# Shaping a minibinder against a Thermofilum cyclophilin-like domain

The target is a cyclophilin TM1367-like domain-containing protein from Thermofilum, or possibly one domain of it: MIARVGKISRLDYARVARIALEAEWGEVEVEIPERVLREAGLALSEGDSVNVEVAKEAGSLDEWDVVMGGEVYLKASNPFRVYASLGGLQLVLKSERDYERFQVGEKVYVKLRKTR

The starting minibinder has 87 residues: GVYKVASPPPEELFKPYLLFSLIRLIIEQELEEEERIEMLRLFMEKFLGIKNPTDEEIEEFFEKMKKIVKEKIKEGFEFGADIVVND

Here is the predicted structure of the unmutated complex.
Amino acid sequence: MIARVGKISRLDYARVARIALEAEWGEVEVEIPERVLREAGLALSEGDSVNVEVAKEAGSLDEWDVVMGGEVYLKASNPFRVYASLGGLQLVLKSERDYERFQVGEKVYVKLRKTR
Amino acid sequence: GVYKVASPPPEELFKPYLLFSLIRLIIEQELEEEERIEMLRLFMEKFLGIKNPTDEEIEEFFEKMKKIVKEKIKEGFEFGADIVVND
Repeated sequence: MIARVGKISRLDYARVARIALEAEWGEVEVEIPERVLREAGLALSEGDSVNVEVAKEAGSLDEWDVVMGGEVYLKASNPFRVYASLGGLQLVLKSERDYERFQVGEKVYVKLRKTR
Repeated sequence: GVYKVASPPPEELFKPYLLFSLIRLIIEQELEEEERIEMLRLFMEKFLGIKNPTDEEIEEFFEKMKKIVKEKIKEGFEFGADIVVND
């Protein structure tokens, strides 16, 4: 599914980009090491498009430039949010859809692919 | 190209990374005492198996973990996610 890249911020102490991805169903906020973005050729700026998928399984890796896996550790409502840790990196799913899909303790995978 | 299979960390490492993420979340959002106690209580019960911790036990736990997380940040820690990068 195509998402628009929104706010990008940097965790200077870890050389990690925190990227908001605005998709049709909601927002996905993900922390990605800058090294990973460079190695994957994902030069993302605000306003760019990127393909994003959030899944319960890694699946086929051939279609994707970056796949990161982790576990859900917290859910909250008002607004709907799912928090997951990707080996210490934050993944925040801001949508009713993802809130209903995931439970605390479940594995989660975020997958990214450049649009061109 | 080079592929690595993306997977969660091994089970013995899951809890330290989950806790690290939770403590970072609490610090970054500057949560008030009542809200952070509720979040930590849920985590301690769900992932650590600690039943009915008192508010004092939860706050003591948080202060210890906050110190450890801040020390790890100062040391320049490496994240443990398995990440697949395709050529």

The site consists mostly of strands and loops. Binder helix 1 crosses target Y73, Y83, S85 and the loop around G88, while helix 2 lies beside target L74 and V104. The binder's two strands reach the region around target E39, L61 and V67.

All structures and effects on binding are computed estimates, not measurements. Each round applies swaps to the baseline, the best design so far. Target residues are labelled as such, and all others belong to the binder.

## The helices and their flanking contacts

Round 1 makes A6G + L22P + R24K + E28M. A6 grazes target V67, L22 rests on target Y73, and R24 and E28 form salt bridges with target E31 and R18, respectively. Once these swaps are made, the predicted interaction is severely undermined, and the binder has no reliable placement. Proline may disrupt helix 1, although its effect cannot be separated from the others.

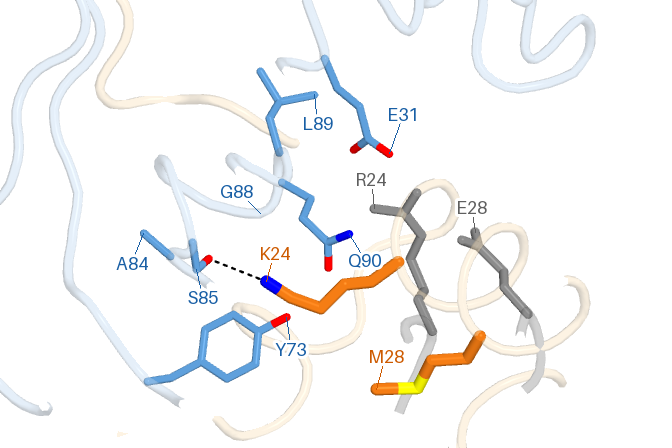
R24K + E28M near target E31, Y73 and G88, with old side chains in gray, new ones in orange and target residues in blue. Each close-up shows one of several predicted models, with close polar atoms joined by dashes; a bond that most other predictions lack is treated as absent in the text.

Round 2 makes L42Q, at a helix 2 position with no consistent target contact. With it in place, predicted binding is about the same as for the baseline. Q42 only brushes target L74, probably too lightly to matter, and the swap is not kept.

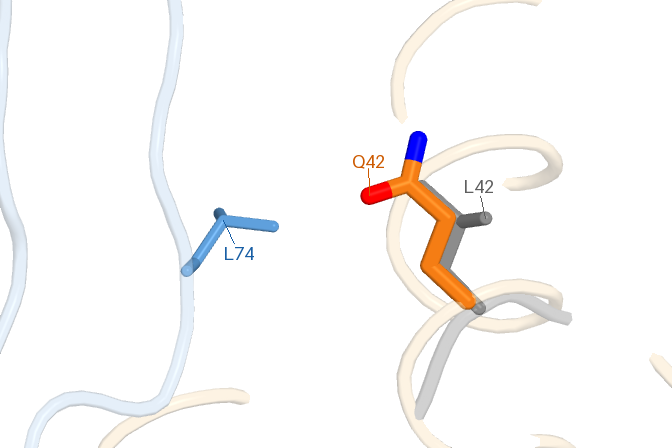
L42Q beside target L74.

Round 3 makes Y3R + A81G. Y3, in strand 1, grazes target D62, and loop residue A81 brushes target L86, G87 and L89. Carrying this pair, the binder is expected to attach with about equal firmness. R3 forms a salt bridge with target E39, but the new pairing brings no evident net benefit, and the starting design remains the baseline.

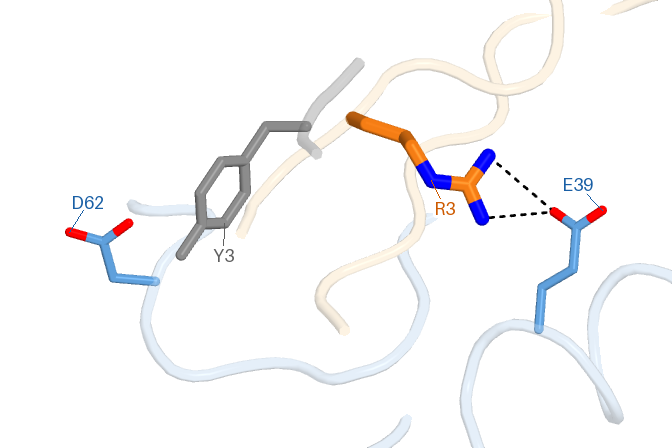
Y3R with target E39 and D62.

Round 4 makes V5I + P8E + F14R + S21D. V5 in strand 1 touches target L61, and loop residue P8 touches target K107. In helix 1, F14 lies against target E71, while S21 hydrogen-bonds to target S85 and the G88 backbone. If the binder undergoes these swaps, its complex is predicted to form more readily, and this variant becomes the baseline.

I5 also reaches target V67, E8 and R14 form salt bridges with target K107 and E71, and D21 adds a hydrogen bond to the target L89 backbone. Complementary charges and a carboxylate suited to a loop's backbone amides may both help, but no swap can be credited alone.

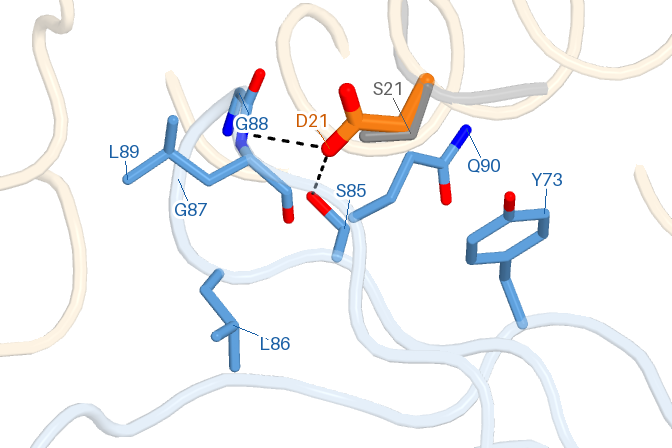
S21D with target Y73, S85, G88, L89 and Q90.

Round 5 makes L25F + E28R in helix 1. L25 sits against target Y73 and Y83, and E28 pairs with target R18. Once both swaps are made, the modelled interaction is greatly weakened, leaving no dependable pose. Arginine may repel target R18, or phenylalanine may crowd the tyrosines.

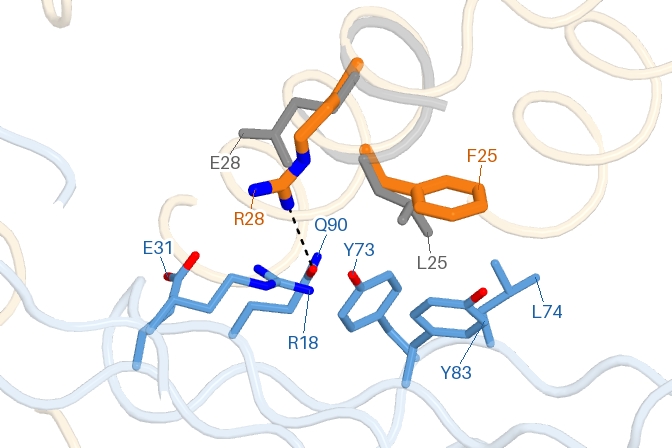
L25F + E28R near target R18, E31, Y73 and Y83.

Round 6 makes F20Y, where the helix 1 phenylalanine just reaches target G88. With tyrosine in place, computed binding roughly matches the baseline. Y20 skims target Y13 and G88, and its hydroxyl appears to find no partner on the target. F20 stays.

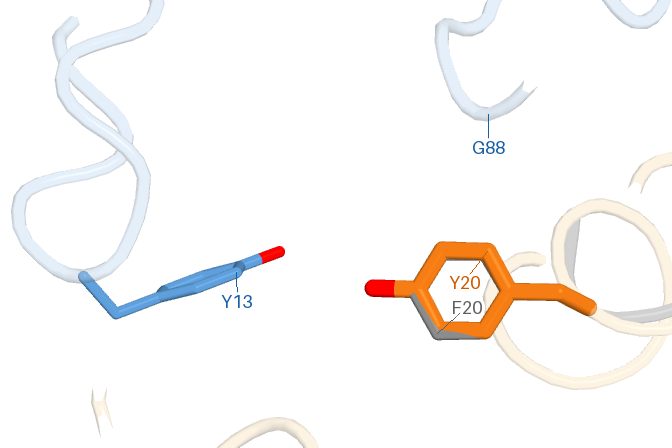
F20Y beside target Y13 and G88.

Round 7 makes V2S in strand 1, where valine leans on target E39 and A40. Carrying serine, the binder is predicted to attach about as firmly. S2 only grazes target W64 and D65, and K4 loses its salt bridge with target E39, suggesting that these contacts are dispensable here. The baseline keeps V2.

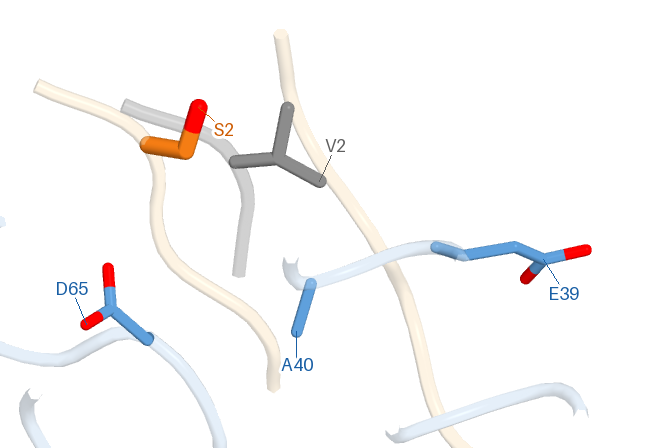
V2S with target E39, A40 and D65.

## The face over the target's strands

Round 8 makes A6E + L18V + F20S + M39E. A6 shares a backbone hydrogen bond with target V67 and touches target M68. L18 contacts target E71 and Y73, F20 brushes target G88, and M39 rests on target L74. If the binder undergoes these swaps, its complex is expected to form far less readily. No trustworthy pose emerges, perhaps because nonpolar side chains shrink while charges arrive beside nonpolar target residues.

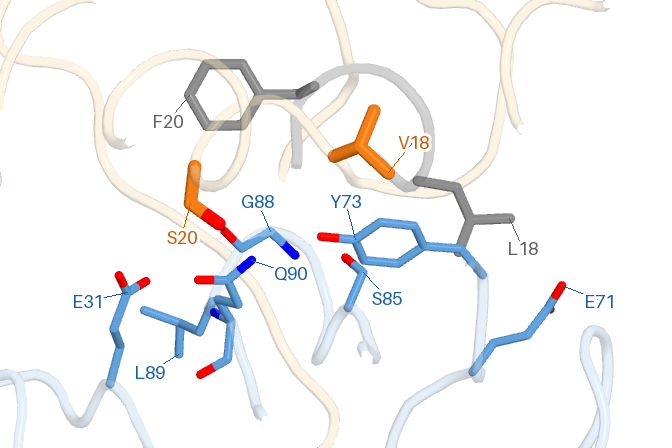
L18V + F20S near target E71, Y73 and G88.

Round 9 makes D21M + L25M + K46F + I73M. D21 hydrogen-bonds to target S85 and the adjoining loop, L25 touches target Y73 and Y83, K46 meets target V104, and I73 in helix 3 meets target Y13. Once these swaps are made, the predicted interaction is undermined. M21 stays against the loop without aspartate's hydrogen bonds, and M25 loses target Y73, whereas F46 and M73 keep the same partners. The missing hydrogen bonds are a plausible cause.

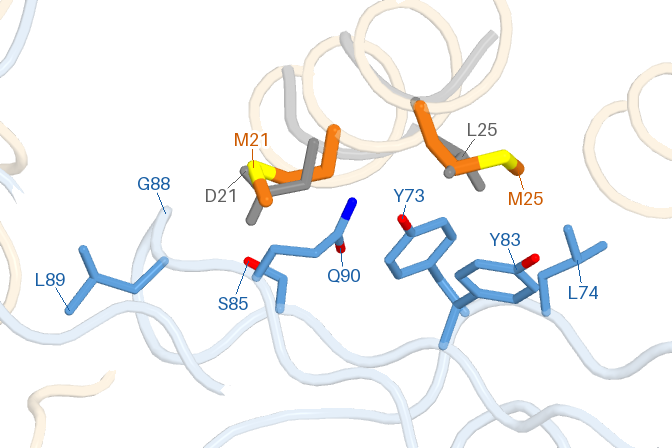
D21M + L25M with target Y73, Y83, S85 and G88.

Round 10 makes D21W + F47D + A81Q + I83M. D21 bonds to target S85, G88 and L89, and F47 covers target Y73 and V104. A81 lightly touches target G87, as I83 does target M68. With these swaps in place, predicted binding is much weaker than for the baseline, and the binder's position is uncertain. Tryptophan may be too bulky for the loop, and D47 would put charge against a largely nonpolar patch.

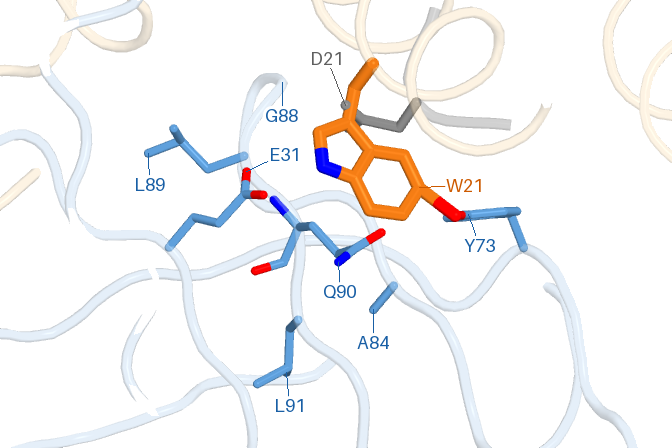
D21W near target Y73, G88, L89 and Q90.

Round 11 makes L25E alone, replacing the leucine against target Y73 and Y83. Carrying glutamate, the binder is predicted to attach more firmly, and this becomes the baseline.

E25 forms a salt bridge with target R18 while lying along target Y83 and Q90. Elsewhere, E35 gains a salt bridge with target R81, and M39 reaches target Y83. Glutamate probably suits this spot because its methylenes preserve some packing while its tip reaches a positive charge. A position that holds a hydrophobic residue can still have a polar partner within reach.

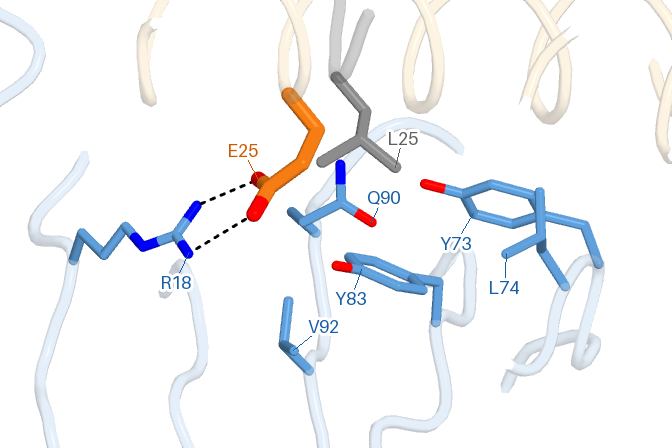
L25E with target R18, Y73, Y83 and Q90.

Round 12 makes E25T + Q29E. E25 pairs with target R18, which Q29 also touches from the next helical turn. If the binder undergoes both swaps, its complex is predicted to form much less readily. T25 hydrogen-bonds to target Y73 and Q90, and E29 to target Y83, but neither pairs with target R18. Moving the acid along the helix apparently fails to replace that salt bridge.

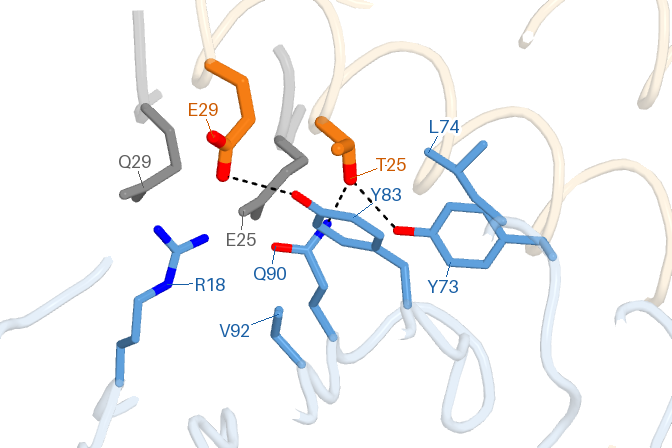
E25T + Q29E with target R18, Y73, Y83 and Q90.

Round 13 makes A6V + R24E + E35Q + F43V. A6 grazes target V67, R24 and E35 pair with target E31 and R81, and F43 lies against target Y73. Once these swaps are made, the computed interaction is sharply weakened, with no credible bound arrangement. Repulsion between E24 and target E31 is one likely factor, alongside the neutralized acid and the lost aromatic ring.

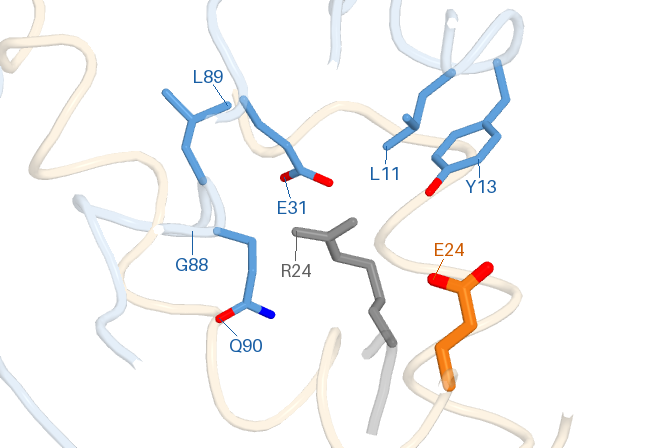
R24E near target Y13, E31 and G88, with the variant laid onto the earlier design's pose.

## The binder's strands and the neighboring helical contacts

Round 14 makes Y3N + E28L + F43I + V84L. Y3 skims target W64, D65 and V66, E28 hydrogen-bonds to target Y13, F43 touches target Y73, and V84 has no stable target contact. With these swaps in place, expected binding is far weaker than for the baseline. No pose is reliable enough to show why, although leucine cannot supply the side-chain hydrogen bond of E28.

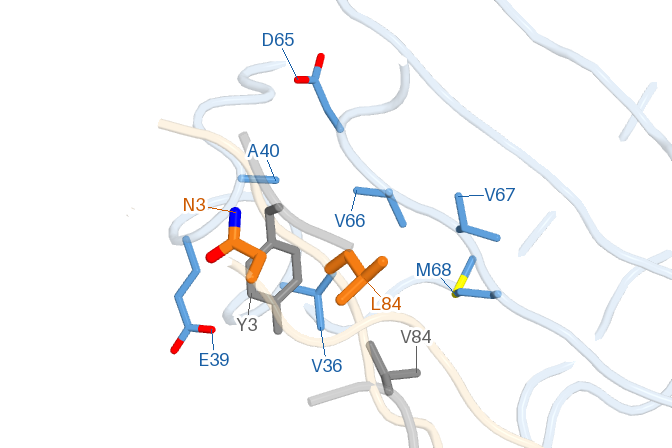
V84L + Y3N near target E39, D65 and V67, with the variant laid onto the earlier design's pose.

Round 15 applies Y3R + A81G to the current baseline. Y3 skims target W64, D65 and V66, and A81 now lacks a consistent target contact. Carrying the pair, the binder is expected to attach more firmly, so both swaps join the baseline.

R3 again pairs with target E39, and G81 grazes target G69, L86 and G87. Y17 and F20 settle against target G88, and V2 against target L61. The same salt bridge accompanies a neutral result in round 3, so the benefit seems to depend on the surrounding sequence, possibly through this added packing.

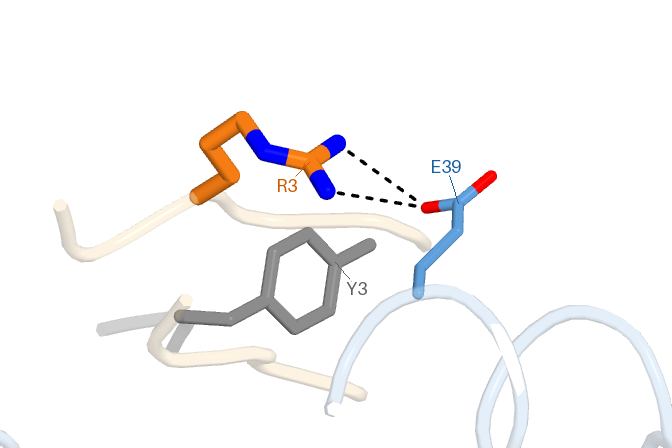
Y3R beside target E39, with the old binder laid onto the new pose.

Round 16 makes R14H + D21L + G80Q + V85I. R14 pairs with target E71, D21 bonds to target S85 and the adjoining loop, G80 shares a backbone hydrogen bond with target G87, and V85 touches target E39 and A40. If the binder undergoes these swaps, its modelled complex forms far less readily. The pose shifts, H14 has no steady contact, L21 loses aspartate's side-chain hydrogen bonds, and Q80 merely brushes target G87. Together, the lost polar contacts probably help to position the binder.

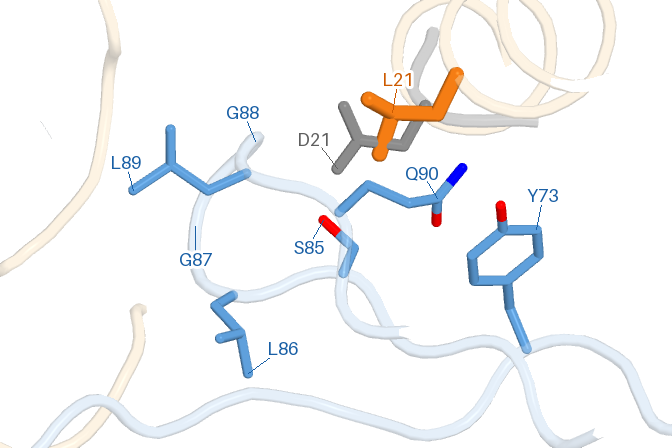
D21L with target S85, G88, L89 and Q90.

Round 17 makes M39T + L42Y in helix 2. M39 spans target L74 and Y83, while L42 grazes target L74 and K75. Once both swaps are made, the predicted interaction is badly undermined. T39 keeps only target L74, Y42 reaches target V104, and F43 loses target Y73. A shorter side chain beside a bulkier one may change how the helix sits.

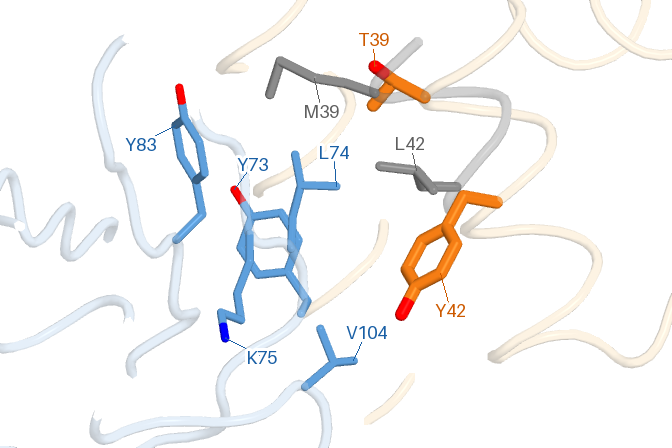
M39T + L42Y with target Y73, L74, Y83 and V104.

Round 18 makes E25D + E35Y + F47Y + V84I. E25 and E35 pair with target R18 and R81, and F47 covers target Y73 and V104. V84 now touches target L61 and shares a backbone hydrogen bond with target V67. With these swaps in place, computed binding is much weaker than for the baseline. Both salt bridges vanish, Y47 only grazes target V72, and I84 has no steady contact. Aspartate may be too short to reach target R18, although any of these losses could contribute.

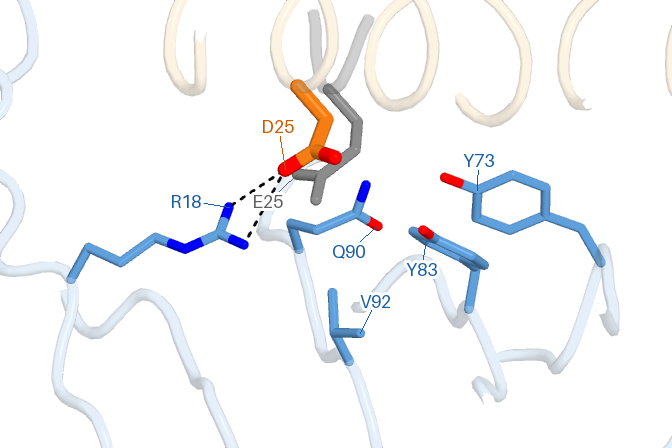
E25D with target R18, Y83 and Q90.

Round 19 makes I5V + L42Q + V84W + D87N. I5 lightly touches target R35, V36 and E39, L42 grazes target L74 and K75, and D87 brushes target E39. V84, in strand 2, contacts target L61 and the V67 backbone. Carrying these swaps, the binder is predicted to attach more firmly, and the variant becomes the baseline.

W84 keeps the backbone hydrogen bond and spreads across target A58, L61, V67 and Y109. N87 hydrogen-bonds to the target E39 backbone, while V5 and Q42 remain peripheral. The broad indole ring is a plausible source of the gain, but it is not tested alone.

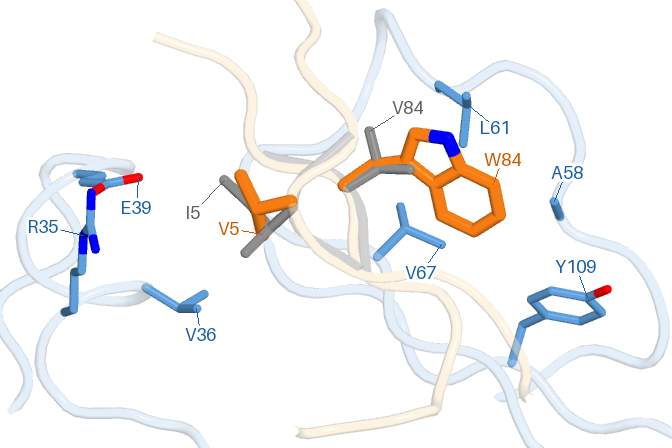
V84W + I5V with target V36, E39, A58, L61, V67 and Y109.

## The whole interface

The best design comes from round 19, with a confidently modelled interface and predicted binding far better than at the start. It carries Y3R + P8E + F14R + S21D + L25E + L42Q + A81G + V84W + D87N, with position 5 back at valine.

Its sequence is: GVRKVASEPPEELRKPYLLFDLIREIIEQELEEEERIEMLRQFMEKFLGIKNPTDEEIEEFFEKMKKIVKEKIKEGFEFGGDIWVNN

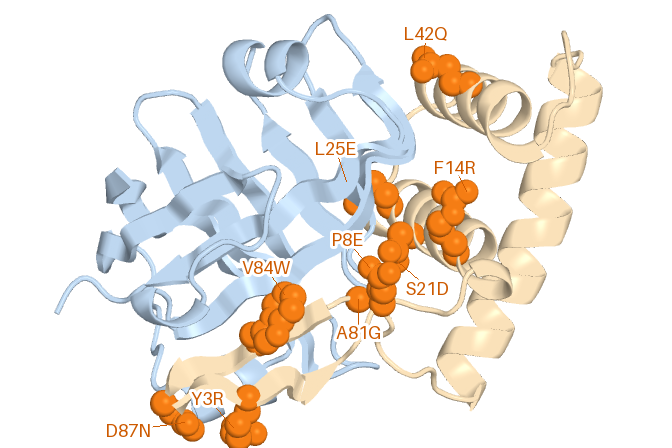
The whole final complex, with the target in pale blue, the binder in pale orange and side chains that differ from the start as orange spheres.

The predictions favor a helix 1 with well-placed charges. The clearest case is glutamate at position 25, which reaches target R18 and helps as a single swap. Grouped swaps also support aspartate at 21 for target S85 and the G88 loop, and arginines at 14 and 24 for target E71 and E31. Farther out, R3, E8 and E35 complement target E39, K107 and R81.

The favored designs also keep nonpolar side chains, including L18, L22, M39 and F47, over target Y73, L74 and V104. G80 and strand 2 supply backbone hydrogen bonds, and a large aromatic at 84 appears to suit the patch around target L61 and Y109. Positions 2, 20 and 42 tolerate the single swaps tried.

The predictions disfavor combinations that put proline in helix 1, a hydrophobic residue at 21, a shorter or aromatic residue at 25, reversed charges at 24 or 28, or acids at 39 or 47. Each of these warnings comes from several swaps made together, so it marks a risk without establishing a cause.